# Fitting a minibinder to a helical face of SarZ

The site on SarZ, a bacterial helix-turn-helix transcriptional regulator, posed a problem of mixed chemistry. Aromatic and aliphatic side chains lay among lysines, an arginine and glutamines, so a binder had to cover greasy surface while leaving the polar groups with partners or access to water.

Target sequence: MSNSSPFKHDAADDSIGFLIWKMTTLWQRKLILVLKRFGITQTQFAILASLKWFQDKEKLATQTNLVEHTKIDKMTLSKAIRKLELNGLVERSSSVLDARNTNVQLTTEGENLIVKAIFAVENTDDDFFSCLTESQLKHYKSLTSLLIKSNTL

Starting minibinder, 64 residues: MNPKLRELVDEFRSMIENNERPSAEQAAEFDSQVYDLAELGDVTDEEVFLLFDLHEEVMARYFQ

In silico complex, binder last:
């Protein structure tokens, strides 16, 4: 059975759920492709970006507070940090205050990479929304924020 | 072609050809498989674009 009929645009355009899924997915795909050029995954990007945030705030990053900041589960985060360390992007050390709590910090190479990656991600976001006027984007943010707040448990 | 990529592409094409609607469980699993292949698979950019296009077509049926 073929889906080449005009019925396509009626079904697709009428489903808010599909539009939400499609928009989110298109954005996610662009992010994956951009990060692939830096040789990192989305999980790795989230960890490196979090480390940059801690560094800029002059706060120590530990695996514990990285779990809290990124919302990545402990096992996944630990594996990703190990891979990042093997690739020379982060370093781990024992906490002075608690030897059981591992400190994590960016290397010089890790910092250089994440700064460029953040810039590339921000440019990708700007391009993604560039079809909207400034007024439309402001309205979109307002409506989206309302929906998120209303459905957050 | 990566064997897992071929399997998923074949599954997507079969579902599209047969006008099959994925279950909620299948839809969630497809998302996981697509992103795993795109990030971690030994796949080309062209193969990723194909996977994304097919995934979207399958998911359009999920939301109908």
């Amino acid at each position: 059975m073929s889906n080449s009929s005009p019925f396509k645009h009626d079904a697709a355009d009428d489903s808010i759920g599909f539009l939400i899924w499609k928009m989110t997915t298109l954005w996610q795909r662009k992010l994956i492709l951009v990060l692939k050029r830096f040789g990192i995954t989305q999980t790795q990007f989230a960890i490196l970006a979090s480390l940059k945030w801690f560094q800029d705030k002059e706060k120590l990053a530990t695996q514990t507070n990285l779990v809290e900041h990124t919302k990545i589960d402990k096992m996944t985060l630990s594996k990703a940090i190990r891979k990042l360390e093997l690739n020379g992007l982060v370093e781990r050390s024992s906490s002075v205050l608690d030897a059981r709590n591992t400190n994590v910090q960016l290397t010089t190479e890790g910092e250089n990479l994440i700064v460029k990656a953040i810039f590339a991600v921000e440019n990708t976001d700007d391009d993604f929304f560039s079809c909207l006027t400034e007024s439309q984007l402001k309205h979109y943010k307002s409506l989206t924020s309302l929906l998120i707040k209303s459905n957050t448990l | 072609m990566n064997p897992k990529l071929r399997e998923l592409v074949d599954e997507f094409r079969s579902m599209i050809e047969n006008n099959e609607r994925p279950s909620a469980e299948q839809a969630a699993e497809f998302d996981s498989q697509v992103y795993d292949l795109a990030e971690l698979g030994d796949v080309t950019d062209e193969e990723v674009f194909l996977l994304f296009d097919l995934h979207e077509e399958v998911m359009a049926r999920y939301f109908q």

All structures and effects on binding described here were computed predictions, and none was measured.

At the start, the binder's third helix laid His55, Glu56, Met59, Ala60 and Phe63 over the patch around target Phe18 and Trp21, while its Phe52 and Phe49 met target Arg29 and Leu33, respectively. From the second helix, Tyr35 and Glu39 reached target Ile32 and its neighbours. Each candidate was made from, and compared with, the best design so far, called the parent.

## F52H and E56S

The F52H/E56S candidate was set against the parent, and its predicted binding was about the same. His52 still lay against target Arg29 but lost the backbone hydrogen bond to it. Ser56 traded salt bridges with target Lys22 and Arg29 for a hydrogen bond to Lys22. New hydrogen bonds to target Trp21 and Lys36 may have compensated. Neither mutation was kept.

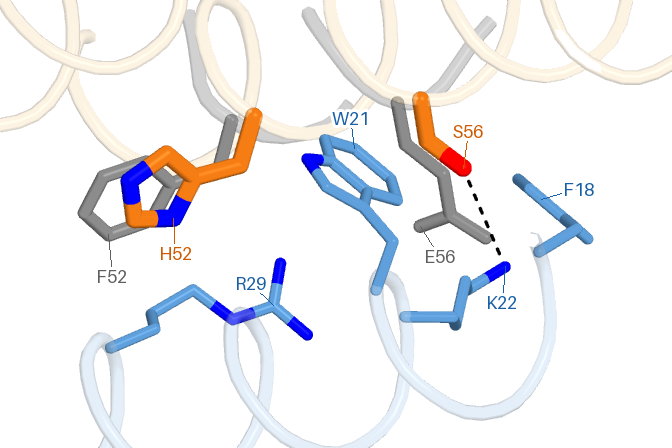
F52H and E56S near target Phe18, Trp21, Lys22 and Arg29, with old side chains gray, new ones orange and target residues blue. Only one of the repeated predictions is pictured each time, with dashes for its possible hydrogen bonds; the discussion ignores those that don't recur across predictions.

## Y35F and F63P

Y35F with F63P was predicted to bind more loosely than the parent. Phe35 kept the tyrosine's packing and added target Thr25, but Pro63 gave up target Gly17, Phe18 and Trp21. Proline both removes the aromatic ring and disrupts helices, making it the likelier cause.

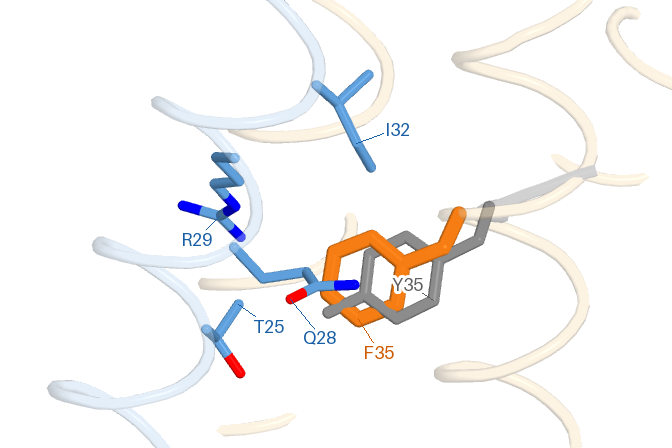
Y35F beside target Thr25, Gln28, Arg29 and Ile32.

## E39K and A60Q

After E39K and A60Q, the modelled binder held the target more loosely than the parent did. Glu39 had rested on target Ile32 and Thr41 and hydrogen-bonded to Gln42, including its backbone, whereas lysine only grazed Ile32. Gln60 kept target Phe18 and added Ala12. Lysine's inability to accept hydrogen bonds plausibly outweighed that addition.

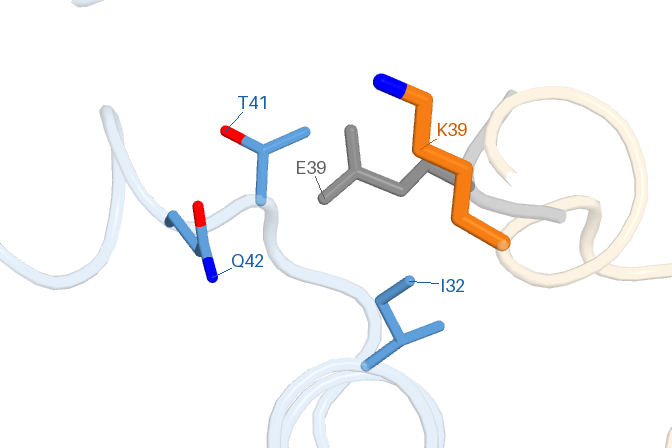
E39K with target Ile32, Thr41 and Gln42.

## L40A

With L40A, the binder's engagement was predicted to be enhanced. The loop leucine had only brushed target Thr41, while alanine made a backbone hydrogen bond to target Lys36. Binder Val48 also gained target Leu33, and binder Asp31 bonded to target Trp21. Trimming a little-used side chain may have let the loop settle closer. This candidate became the parent.

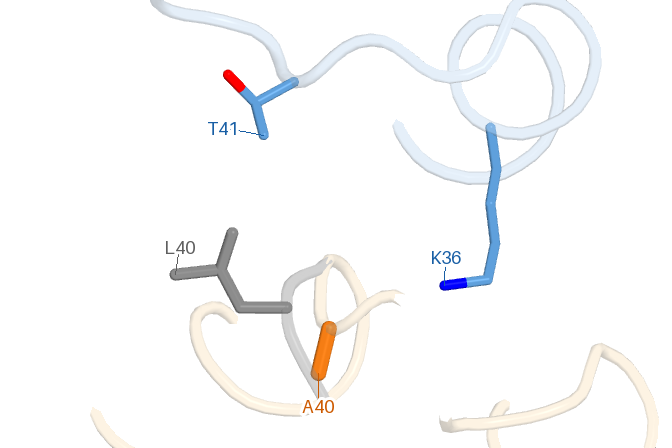
L40A near target Lys36 and Thr41.

## F52L

Set against the new parent, F52L was far inferior in predicted binding. The phenyl ring had spanned target Thr25 and Arg29, but leucine reached only Arg29, and binder Val48 left target Leu33. Hydrophobicity alone seemed insufficient. Since histidine had been tolerated in an earlier pair, a flat ring may have been what mattered.

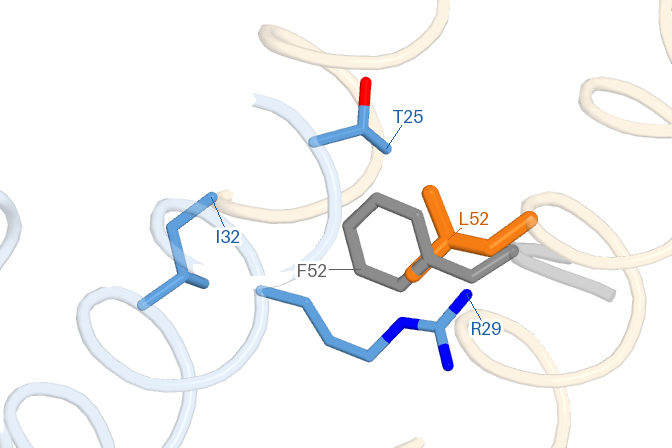
F52L beside target Thr25, Arg29 and Ile32.

## E39Q and F63G

The E39Q/F63G candidate came out far looser than the parent in the prediction. Gln39 retained its packing and its bond to the backbone of target Gln42, losing only the other bond to that residue. Gly63 scarcely reached target Ala12 and Phe18. Uncovering the aromatic patch, with a residue that favors helix fraying, probably cost more.

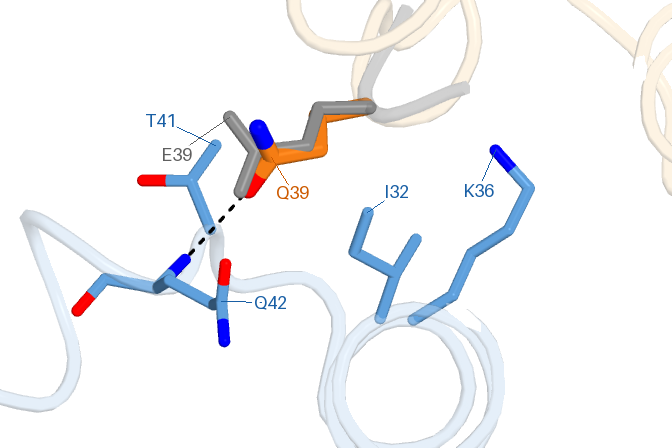
E39Q among target Ile32, Lys36, Thr41 and Gln42.

## D31Y

After D31Y, the binder was expected to hold on about as tightly as the parent. The aspartate's hydrogen bond to target Trp21 disappeared, and tyrosine found no lasting partner. That bond apparently contributed little, and the parent stayed unchanged.

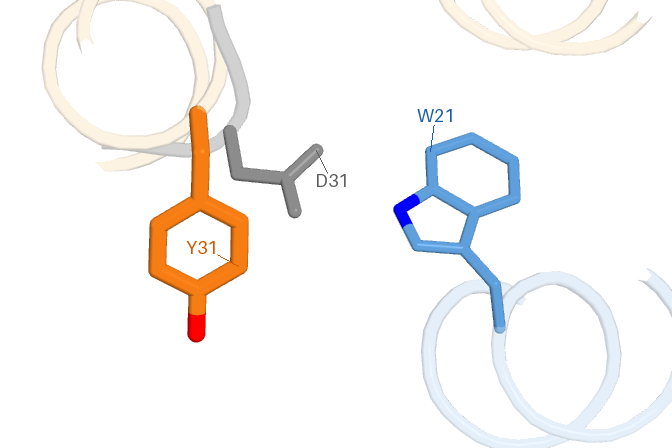
D31Y near target Trp21.

## A60S and F63I

Taking on A60S and F63I was predicted to impair engagement. Ser60 still met target Phe18, while Ile63 retained target Phe18 and Trp21 but lost Gly17. Glycine leaves a flat stretch of helix that a ring may cover better than a branched side chain, although serine's polarity could also have contributed.

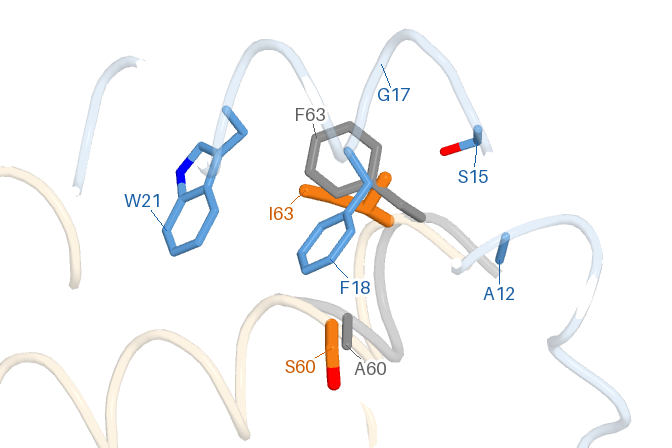
A60S and F63I with target Ala12, Ser15, Gly17, Phe18 and Trp21.

## D45L and A60G

Compared with the parent, D45L/A60G showed far inferior computed binding. Leu45 leaned on target Lys36, which aspartate had only skimmed, but offered it no opposite charge. Gly60 nearly lost target Phe18, and packing on target Ile32 and Leu33 thinned elsewhere. Either the lost charge or the missing methyl group and more flexible helix could have been responsible.

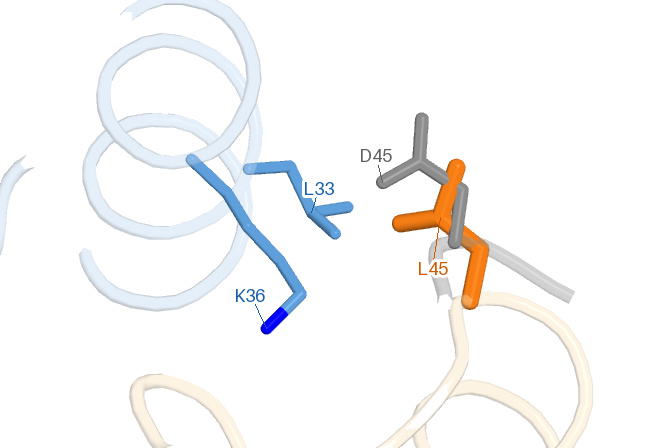
D45L beside target Leu33 and Lys36.

## Y35F and H55L

Y35F with H55L was predicted to be tighter than the parent. Phe35 stayed on target Gln28 without the tyrosine's hydrogen bond to target Thr25, and Leu55 replaced histidine against target Trp21. Binder Glu39 lost a bond to target Gln42, so the contacts did not explain the gain. Leucine may have offered the indole a greasier partner and steadied the helix, but neither mutation was tested alone. Both were carried forward.

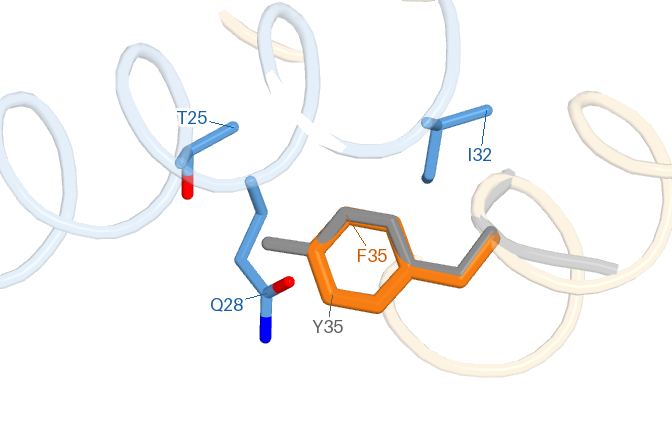
Y35F with target Thr25, Gln28 and Ile32.

## R61I

After R61I, the modelled grip on the target was about as tight as the parent's. Neither side chain made a persistent contact, so this third-helix position seemed to lie outside the working interface. Arginine was retained.

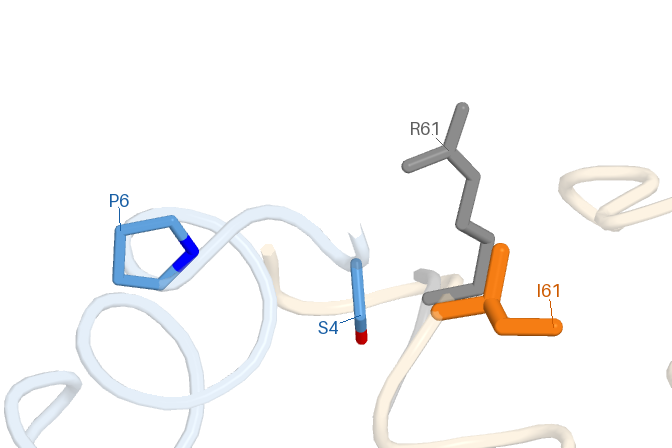
R61I with target Ser4 and Pro6.

## F63D

With F63D, engagement was expected to be severely impaired. Aspartate kept none of the ring's contacts with target Gly17, Phe18 and Trp21. This single mutation isolated the importance of position 63, where a small, strongly hydrated carboxylate was presumably a poor match for a nonpolar surface.

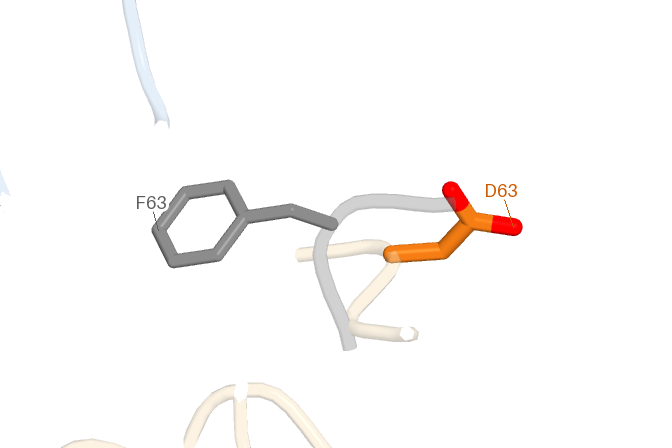
F63D, with the old binder laid onto the new pose and no target residue close enough to draw.

## F49M

The F49M candidate was indistinguishable from the parent in predicted binding and was not kept. Phenylalanine had rested against target Arg29 and Leu33, whereas methionine only skimmed them. Losing that packing at no evident cost suggested that this ring was dispensable.

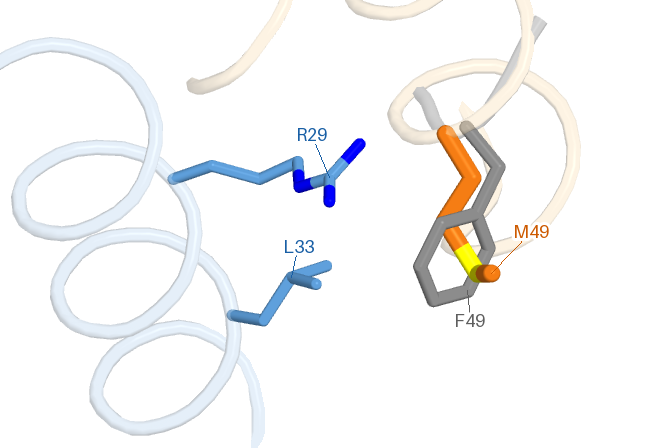
F49M near target Arg29 and Leu33.

## E56S and F63I

E56S with F63I was computed to be far looser than the parent. Ser56 lost the salt bridge to target Lys22 and most of the packing on it and Trp21, while Ile63 again missed target Gly17. E56S had been tolerated in another pair, whereas both candidates with F63I fell behind. That pointed toward isoleucine, perhaps aggravated by weakening a second contact with the same tryptophan.

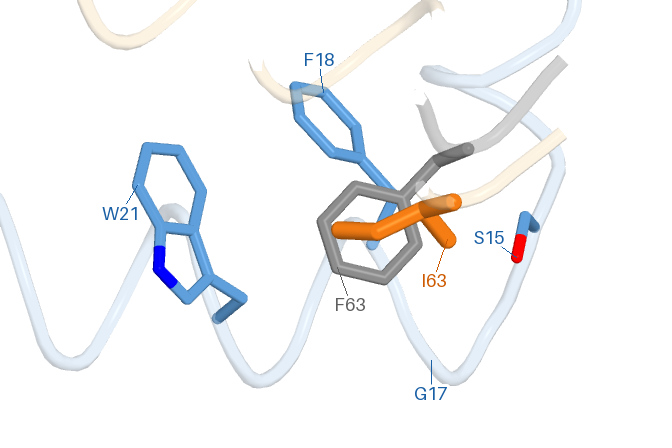
F63I beside target Ser15, Gly17, Phe18 and Trp21.

## A38Q

After A38Q, the binder was predicted to hold on far more loosely than the parent. Glutamine kept the alanine's contact with target Ile32 and backbone bond to target Lys36, and also reached target Arg29. However, the pose shifted: binder Ala40 lost its bond to Lys36, and binder Val48 and Phe49 left target Leu33. The longer side chain probably could not fit without displacing its neighbours.

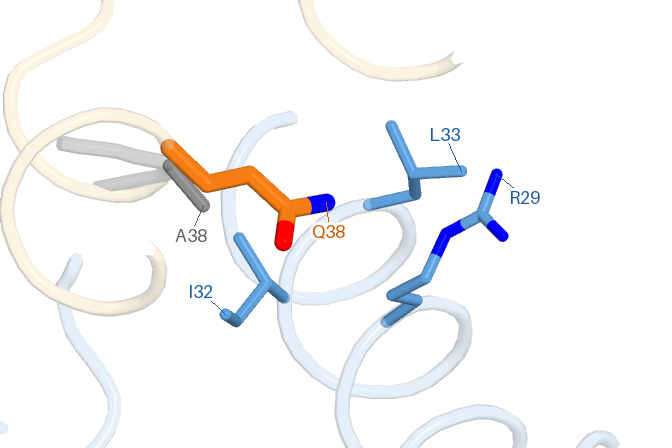
A38Q among target Arg29, Ile32 and Leu33.

## N2Q and F49N

Taking on N2Q and F49N was expected to enhance engagement. Asn49 gave up target Leu33 but stayed against target Arg29, adding both side-chain and backbone hydrogen bonds to it. An amide oxygen is a natural acceptor for a guanidinium group. Binder position 2 had no stable contact before or after, so F49N was the likelier contributor, though it was not isolated. Both mutations entered the parent.

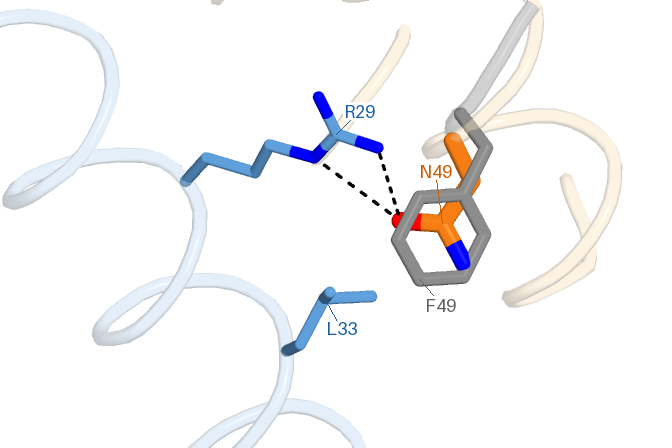
F49N beside target Arg29 and Leu33.

## L55V and F63Y

Set against this parent, L55V/F63Y showed much the same predicted binding. Val55 still touched target Trp21, and Tyr63 covered target Gly17, Phe18 and Trp21 as phenylalanine had. Preserving an aliphatic group at one position and an aromatic ring at the other apparently sufficed, but neither mutation was adopted.

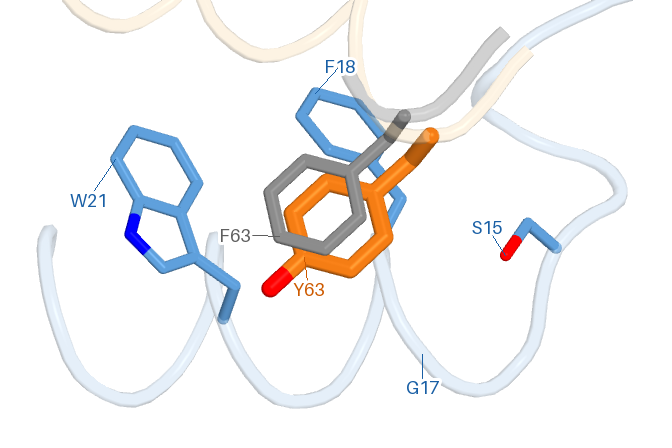
F63Y with target Ser15, Gly17, Phe18 and Trp21.

## V43M and D53E

V43M with D53E was predicted to be looser than the parent. Met43 kept the backbone bond to target Lys36, and Glu53 kept the salt bridge to target Arg29. Nearby, binder Ala38 and Ala40 lost their backbone bonds to Lys36, which gained a salt bridge with binder Asp45. The larger loop residue may have disturbed the arrangement around that lysine, though a cost from D53E could not be excluded.

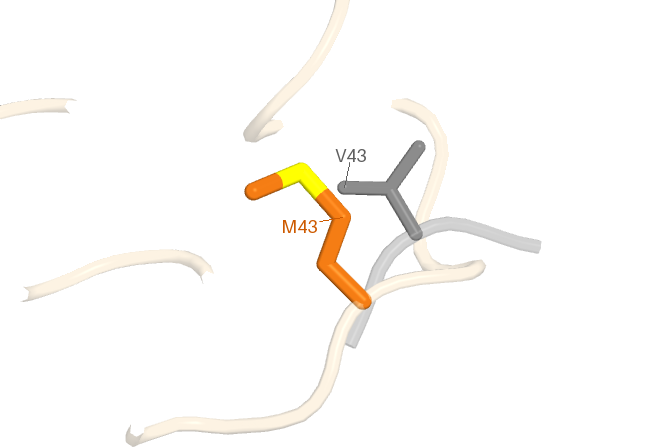
V43M, with no target residue close enough to draw.

## The design with N2Q, Y35F, L40A, F49N and H55L

The best design carried these five mutations. Its predicted binding was far better than that of the starting design, and its interface was modelled with confidence.

Final sequence: MQPKLRELVDEFRSMIENNERPSAEQAAEFDSQVFDLAEAGDVTDEEVNLLFDLLEEVMARYFQ

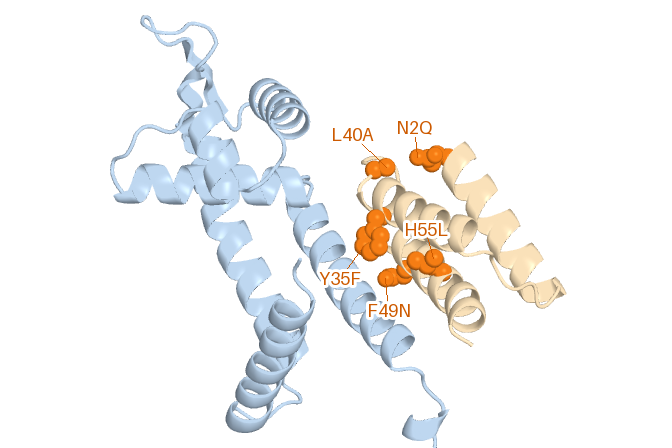
The final complex, with the target pale blue, the binder pale orange and side chains that differ from the start as orange spheres.

## What the predictions favored on SarZ

Over target Gly17, Phe18 and Trp21, the predictions favored an aromatic ring at binder position 63, either phenylalanine or tyrosine. Every candidate with proline, glycine, isoleucine or aspartate there fell behind. An aliphatic residue at 55, together with Met59 and Ala60, completed the cover, while binder Glu56 paired with target Lys22.

Around target Arg29, the preferred arrangement combined a ring at binder position 52, a hydrogen-bonding asparagine at 49 and an aspartate at 53. Leucine was a poor substitute for that ring.

Near target Ile32 and Lys36, the predictions favored small binder residues, with alanine at 38 and 40 and valine at 43 all offering backbone hydrogen bonds to the lysine. Binder Phe35 covered target Gln28 and Ile32, and binder Glu39 supplied an acceptor for the backbone of target Gln42. The changes to avoid were added bulk in and beside this loop, loss of the rings at 52 and 63 and, on the weaker evidence of paired mutations, lysine at 39 or glycine at 60.